# Designing a minibinder against a bacterial peptidase M14 protein

The target was a bacterial peptidase M14 carboxypeptidase A domain-containing protein.

Target sequence: MAKIQPGLTLNLHEYGGDAFWFSARHQRGDDDQIWEQHMTDQMILAVAQSGAKLAPADYLPGSFFTRGERGVFWLDAQKRGEGLNLADFAANRYGPSFTIETGMQASFEHRGRVAMLAAQAAVTVFEQRYAS

Starting binder sequence: RRLQIQIFVLRVDGNIRILVIVFDDDDDDDARVVFYVTSLSDFFRLLFRLGRDDDDDEKNKKNLKITIIVKLIS

Predicted structure:
């Protein structure tokens, strides 16, 4: 029996735009949603403090998201029905799942640093939740 | 050029472990490299050294081949 399973999944992507944003796939449990919101809040704070441009709440079309916040666009992974999409699968099976999008108009070093700061913030909150 | 990176934060016997999988979006191979990391900042520092953007030398450009490394915590 495998003893390793994901508890937090982060997918780091790059796209042709100029702003940082990420998608968050909300869980169904109230406690999980509280912690997911805390994770996204800390990720956004870290990115903002780095000076990166955050996408406004209306940056993406609303037909794909349950809600948009500055830098964060929330998805319902179960409603999407994407059994083979790793991010949706992880959100349905293992725990919080974020896809981080960095705009390729920034330098590679800037994009990497911003992605790292966001990922570190998410990991830090995950550790706070499950530290024993 | 694009890199796809997946980070899995795992709970293994009450311990947090970080597994990073790097994909190169090259159309010849589905290549991935698997890292066990203790520090995301050290991992990203290493990644920037290995993936310098200014180097367009195609002679050394390769799809990443991946050996999946699984570390079991005893």
């Amino acid at each position: 029996m495998a003893k390793i399973q994901p508890g937090l999944t982060l997918n780091l992507h790059e796209y042709g735009g100029d702003a940082f944003w990420f998608s968050a796939r909300h869980q169904r449990g109230d406690d999980d949603q509280i912690w997911e919101q805390h994770m996204t809040d800390q990720m956004i704070l870290a990115v903002a403090q780095s000076g990166a441009k955050l996408a406004p709440a209306d940056y993406l079309p609303g037909s794909f998201f349950t809600r948009g916040e500055r830098g964060v666009f929330w998805l319902d992974a179960q409603k999407r029905g994407e059994g083979l999409n790793l991010a949706d699968f992880a959100a349905n099976r293992y725990g919080p799942s974020f896809t981080i999008e960095t705009g390729m108009q920034a330098s590679f070093e800037h994009r990497g640093r911003v992605a790292m700061l966001a990922a570190q913030a998410a990991v830090t909150v995950f550790e706070q939740r499950y530290a024993s | 050029r694009r890199l796809q990176i997946q980070i899995f934060v795992l709970r293994v016997d009450g311990n947090i472990r970080i597994l990073v999988i790097v994909f190169d979006d090259d159309d010849d191979d589905d290549a991935r490299v698997v890292f066990y990391v203790t520090s995301l900042s050290d991992f990203f520092r290493l990644l920037f050294r290995l993936g310098r953007d200014d180097d367009d030398d195609e002679k050394n450009k390769k799809n990443l081949k991946i050996t999946i490394i699984v570390k079991l915590i005893s």

Nothing was measured in the laboratory: every structure and outcome here was computed.

## 1. I7L, F8Y and F48V

When introduced together, I7L and F8Y in the binder's first strand and F48V in its first helix were predicted to impair binding. Neither this mutant nor the starting design could be placed reliably on the target, so contacts offered no explanation. The starting design remained the incumbent, the best so far.

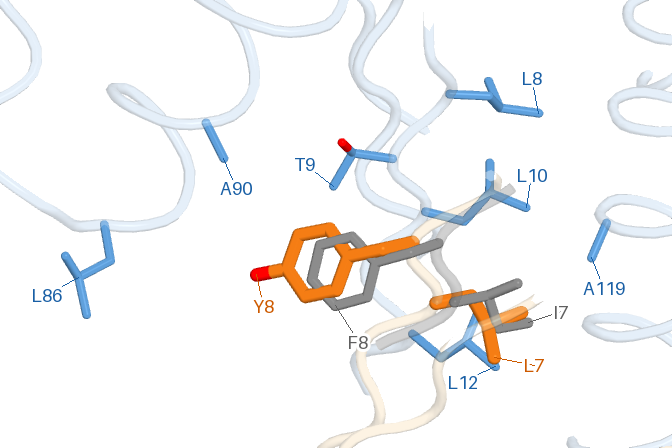
I7L and F8Y near target Leu8, Thr9, Leu10 and Leu12, with old side chains gray, new ones orange and target residues blue. Only one of the repeated predictions is pictured each time, with dashes for its possible hydrogen bonds; the text counts only contacts that most of the models share.

## 2. Q4N and L10P

With Q4N in a loop and L10P in the first strand, the binder was expected to bind more loosely. Its position remained uncertain. Proline lacks a backbone amide hydrogen and may have disturbed the strand. Neither substitution was kept.

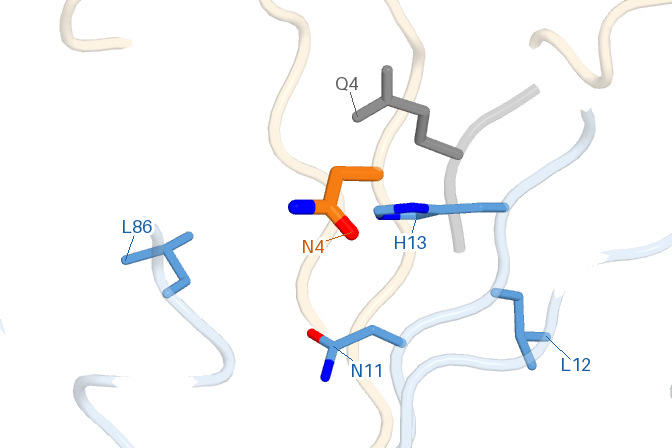
Q4N near target Asn11, Leu12, His13 and Leu86.

## 3. F48T, K71I and L72W

Our model suggested that F48T in the first helix, with K71I and L72W in the C-terminal loop, hindered recognition. Again there was no dependable binding mode to interpret, and the incumbent stood.

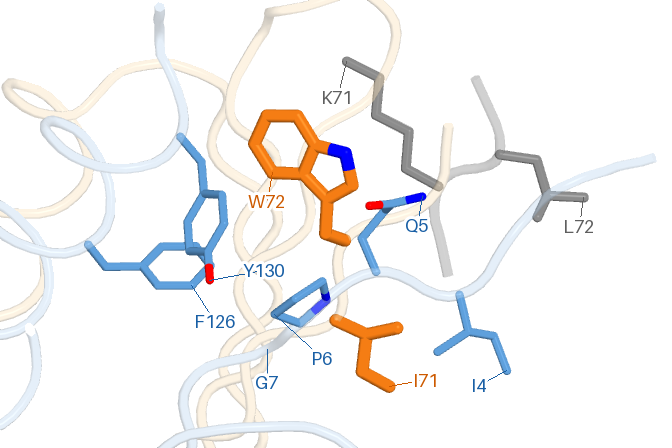
K71I and L72W near target Gln5, Pro6, Phe126 and Tyr130, with the old binder laid onto the new pose.

## 4. F48S

For F48S alone, the computed binding verdict was an improvement. A large aromatic side chain on the first helix became a small polar one, but Ser48 made no consistent contact with the target, leaving the gain unexplained. Valine and threonine had been tried here only in combination, so they could not be compared fairly with serine. This mutant became the incumbent.

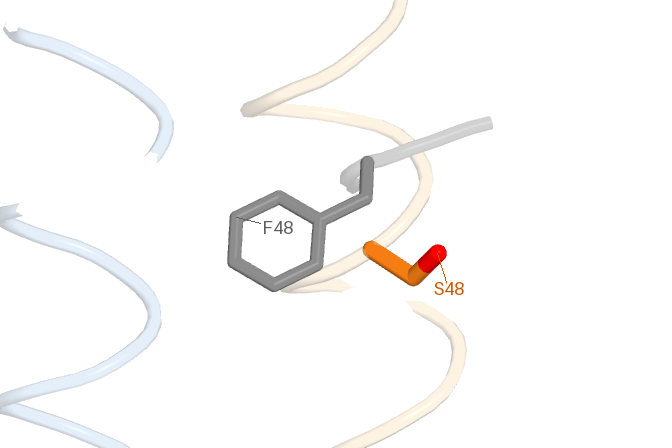
F48S, with the old binder laid onto the new pose and no target residue close enough to draw.

## 5. Q4N, G51L and R52S

Added together, Q4N, G51L and R52S improved predicted binding. In the first helix, Gly51 had made no lasting contact, whereas Leu51 rested against target Gly112 and Met116. A helical glycine leaves room for a neighbor's side chain, so leucine plausibly filled a hydrophobic hollow, although its effect was not isolated.

In the loops, Ser52 grazed target Phe108, and Asn4 brushed target His13 as well as Leu12. Binder Ile7 gained packing against target Leu12, while binder Val9 lost a backbone hydrogen bond to target Tyr94. All three substitutions were carried forward.

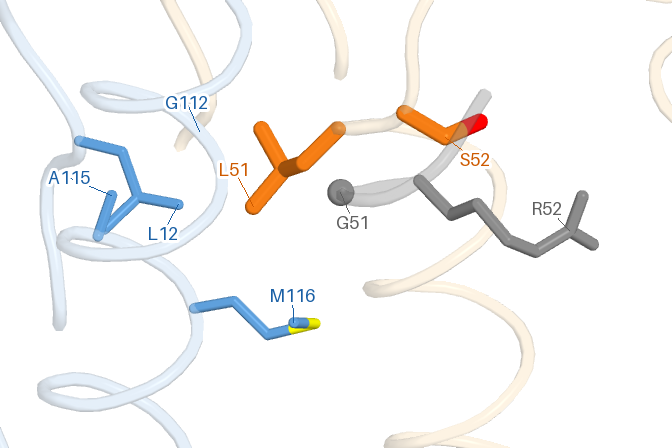
G51L and R52S near target Leu12, Gly112, Ala115 and Met116.

## 6. I7F, L47M and D53K

The mutant carrying I7F, L47M and D53K was predicted to bind far more loosely and lost any well-defined placement. Strand residue Ile7 had paired its backbone with target Leu10 and packed against target Leu10 and Leu12. Helix residue Leu47 had leaned on target Met116, and loop residue Asp53 had grazed target Phe108 and Glu109. Phenylalanine may have been too bulky at position 7, but any of the substitutions could have been responsible. None was kept.

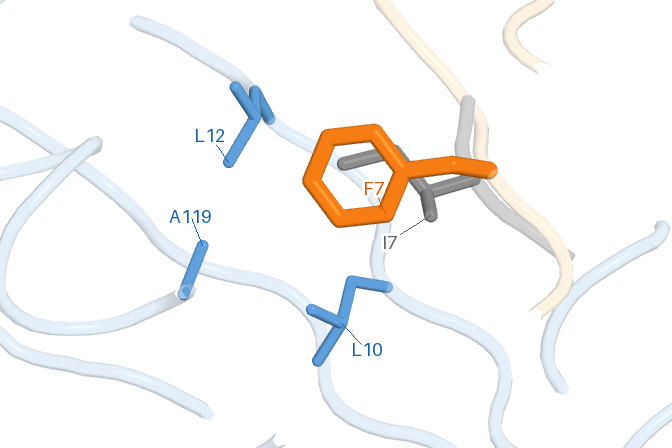
I7F near target Leu10, Leu12 and Ala119.

## 7. L3N and L40V

The model suggested that L3N with L40V enhanced recognition. Helix residue Val40 retained the leucine's packing against target Val123 and Glu127. In the N-terminal loop, Leu3 had contacted target Glu14, Thr102, Phe108 and Arg111, all of which Asn3 released.

Binder Arg2 then gained hydrogen bonds involving its own backbone and target Glu14, and with the backbone of target Phe108. Binder Arg1 moved from target Phe108 and Arg111 to Met104. Removing the leucine may thus have allowed a better arrangement of the loop. Both substitutions entered the incumbent.

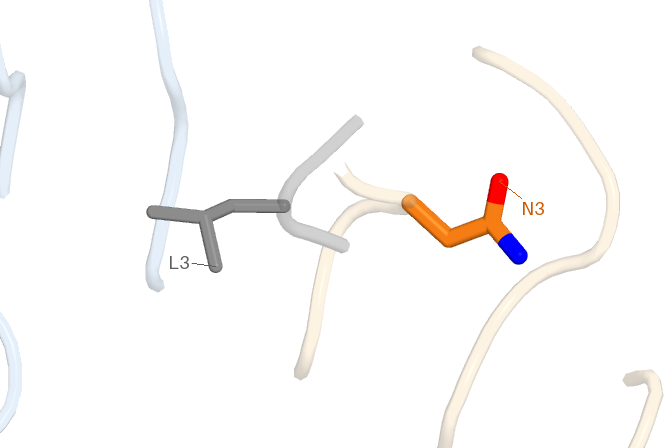
L3N, with the old binder laid onto the new pose and no target residue close enough to draw.

## 8. R2E and R11I

The predicted verdict on R2E with R11I was weaker binding. Glu2 still touched target Glu14 but lost the arginine's salt bridge and hydrogen bonds, and brought two negative charges together. Binder Asn3 took over the backbone bond to Glu14. On the strand, Ile11 preserved packing against target Gln5, Phe126 and Tyr130 and added a backbone bond to Gln5. The charge reversal therefore seemed the likelier cause. The incumbent was retained.

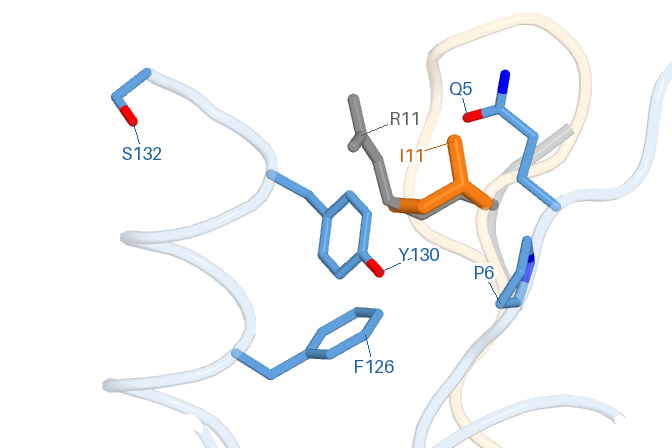
R11I near target Gln5, Pro6, Phe126 and Tyr130.

## 9. R1K, F8N and L10R

When introduced into the incumbent, R1K, F8N and L10R were predicted to improve binding. Lys1 kept the contact with target Met104. On the strand, Asn8 only skimmed target Leu8 and Thr9, where Phe8 had packed against Thr9. Arg10, unlike the leucine, lightly touched target Gln5, Pro6, Gly7 and Tyr94.

Binder Gln6 now packed against target Thr9, and binder Arg11 left target Gln5, gaining a backbone bond to Pro6 and a salt bridge with Glu127. Making positions 8 and 10 polar may have favored the strand's other, hydrophobic face turning toward the target. All three substitutions were adopted.

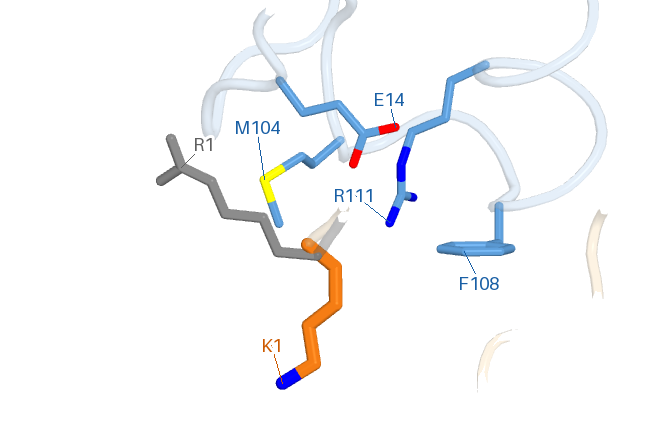
R1K near target Glu14, Met104, Phe108 and Arg111.

## 10. N3I and I5Q

With N3I and I5Q in place, the binder was expected to bind much more loosely, and it could no longer be positioned with confidence. Loop residue Asn3 had merely grazed target Leu12, whereas strand residue Ile5 had both packed against it and paired with its backbone. Polar glutamine probably suited this leucine poorly. Both substitutions were discarded.

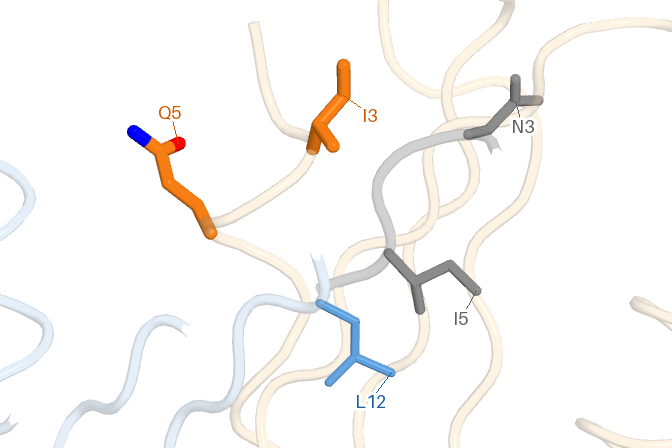
N3I and I5Q near target Leu12, with the mutant laid onto the earlier design's pose.

## 11. I5Q, Y36V and I73L

Our model suggested that I5Q, Y36V and I73L together greatly hindered recognition. The binder sat differently, and Gln5 kept neither of the isoleucine's interactions with target Leu12. Positions 36, in the third strand, and 73, in the C-terminal loop, had no regular target contact before or after, which pointed toward I5Q. The incumbent stood.

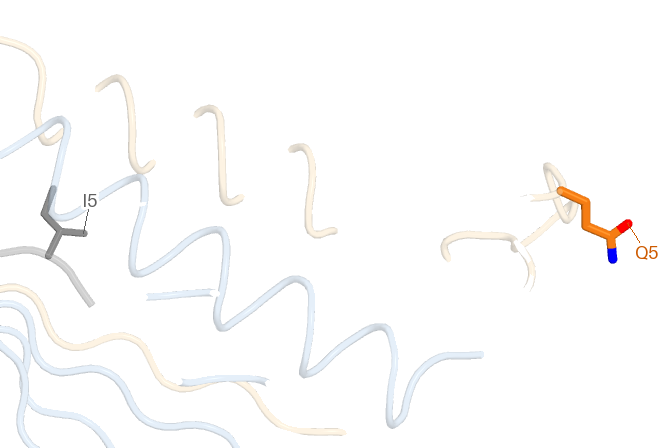
I5Q, with the old binder laid onto the new pose and no target residue close enough to draw.

## 12. I69G

For I69G, the computed verdict was essentially unchanged binding. Neither isoleucine nor glycine at this loop position consistently met the target, which probably explained the tolerance. The incumbent kept Ile69.

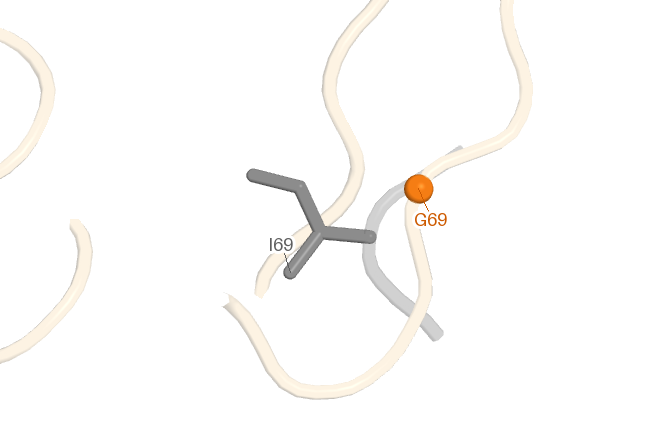
I69G, with no target residue close enough to draw.

## 13. I5Q and R49L

Introduced together, I5Q and R49L severely impaired predicted binding and left no reliable placement. Arg49, on the first helix, had not engaged the target, so losing the fit of Ile5 against target Leu12 was again the simpler explanation. The mutant was set aside.

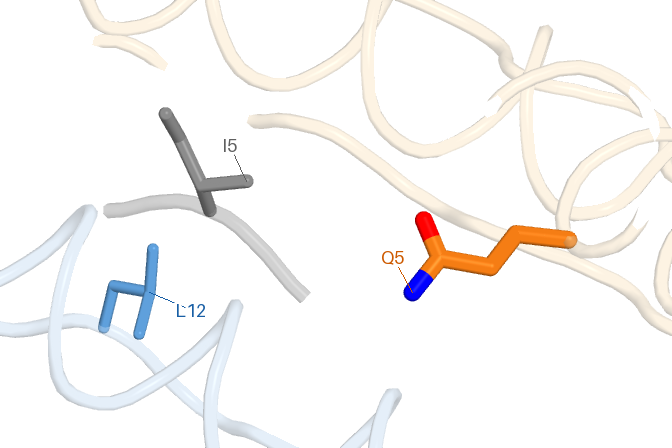
I5Q near target Leu12, with the mutant laid onto the earlier design's pose.

## 14. N3I, N8I and D42I

Carrying N3I, N8I and D42I, the binder was predicted to bind more loosely. Ile3 packed against target Leu12, Glu14, Phe108 and Arg111 and made a backbone bond to Glu14, much as Leu3 had. Meanwhile binder Arg2 lost its backbone bond to Glu14 and its hold on Phe108. A hydrophobic residue at position 3 thus appeared to compete with Arg2, so that added contacts brought no benefit.

Strand residue Ile8 only brushed target Leu8, helix position 42 stayed out of contact, and binder Arg10 gained packing against target Tyr94. Nothing was carried forward.

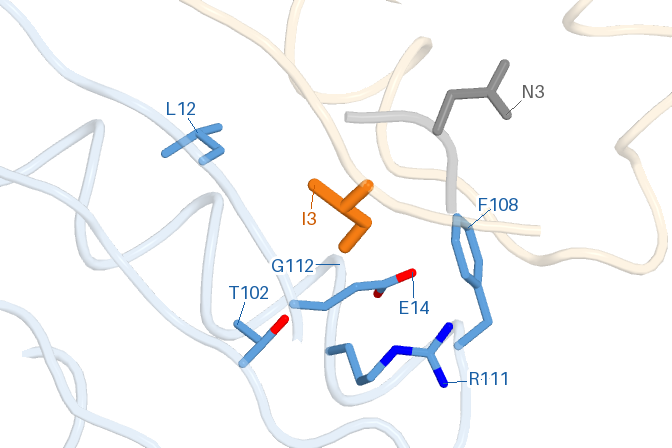
N3I near target Leu12, Glu14, Phe108 and Arg111, with the old binder laid onto the new pose.

## 15. N3I, I5Q and F35Y

The model suggested that N3I, I5Q and F35Y strongly hindered recognition. The binding mode shifted, and positions 3 and 5 both left target Leu12. Position 35, in the third strand, made no stable contact in either design. Although I5Q had not been tested alone, it had accompanied a large loss with each set of partners. The incumbent was unchanged.

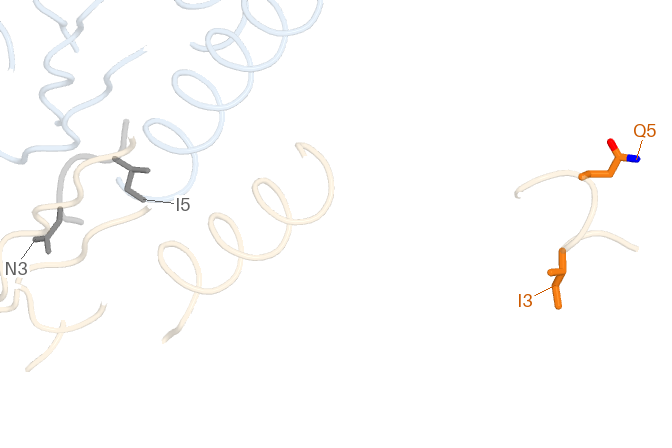
N3I and I5Q, with the old binder laid onto the new pose and no target residue close enough to draw.

## 16. I7S, R11N and D55Q

For I7S, R11N and D55Q, the predicted verdict was much weaker binding, in a different orientation. Ser7 lost the backbone pairing with target Leu10 and the packing against Leu10 and Leu12. Asn11 lost the arginine's contacts with target Pro6, Phe126, Glu127, Tyr130 and Ala131. Position 55, in the second helix, remained out of contact. Shortening two strand anchors probably caused the loss, though their shares could not be separated. The mutant was rejected.

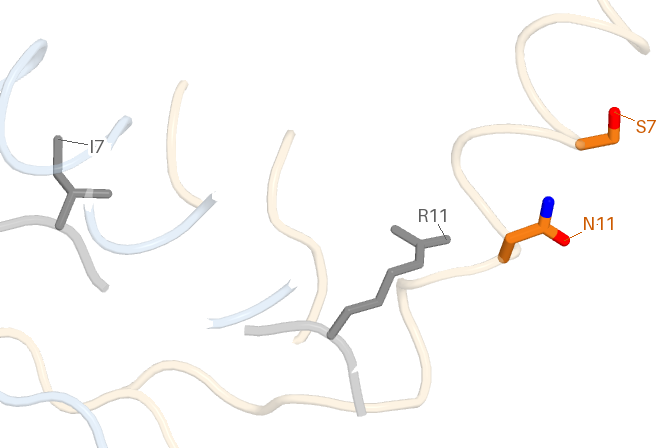
I7S and R11N, with the old binder laid onto the new pose and no target residue close enough to draw.

## The best design and what the target favored

The best design was mutant 9, which had accumulated R1K, L3N, Q4N, F8N, L10R, L40V, F48S, G51L and R52S. It was predicted to bind far better than the starting design, with a confidently modelled interface.

Final binder sequence: KRNNIQINVRRVDGNIRILVIVFDDDDDDDARVVFYVTSVSDFFRLLSRLLSDDDDDEKNKKNLKITIIVKLIS

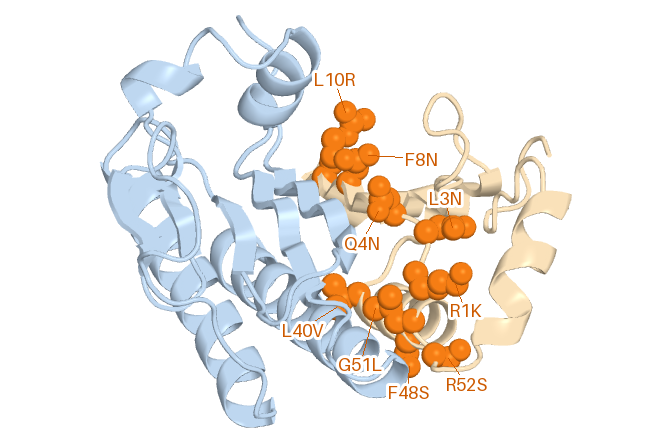
The final complex, with the target pale blue, the binder pale orange and side chains that differ from the start as orange spheres.

The predictions favored a binder strand paired with the target's own, with branched hydrophobic Ile5, Ile7 and Val9 against target Leu12, Leu10 and Leu8, respectively. Arginines flanked this segment, binder Arg2 forming a salt bridge with target Glu14 and binder Arg11 with target Glu127.

Alongside it, the binder's first helix covered a target helix with mostly hydrophobic side chains. Val40, Phe43 and Phe44 met target Val123, while Phe44, Leu47, the small Ser48 and Leu51 surrounded target Met116. Polar residues suited binder positions 3, 8 and 10.

The predictions disfavored polar side chains at binder positions 5 and 7, an acid at 2 and a large hydrophobic residue at 3, and possibly aromatic bulk at 7 or 48 and a short side chain at 11. Most of these preferences were inferred from combined substitutions, with position 5 the most consistently supported.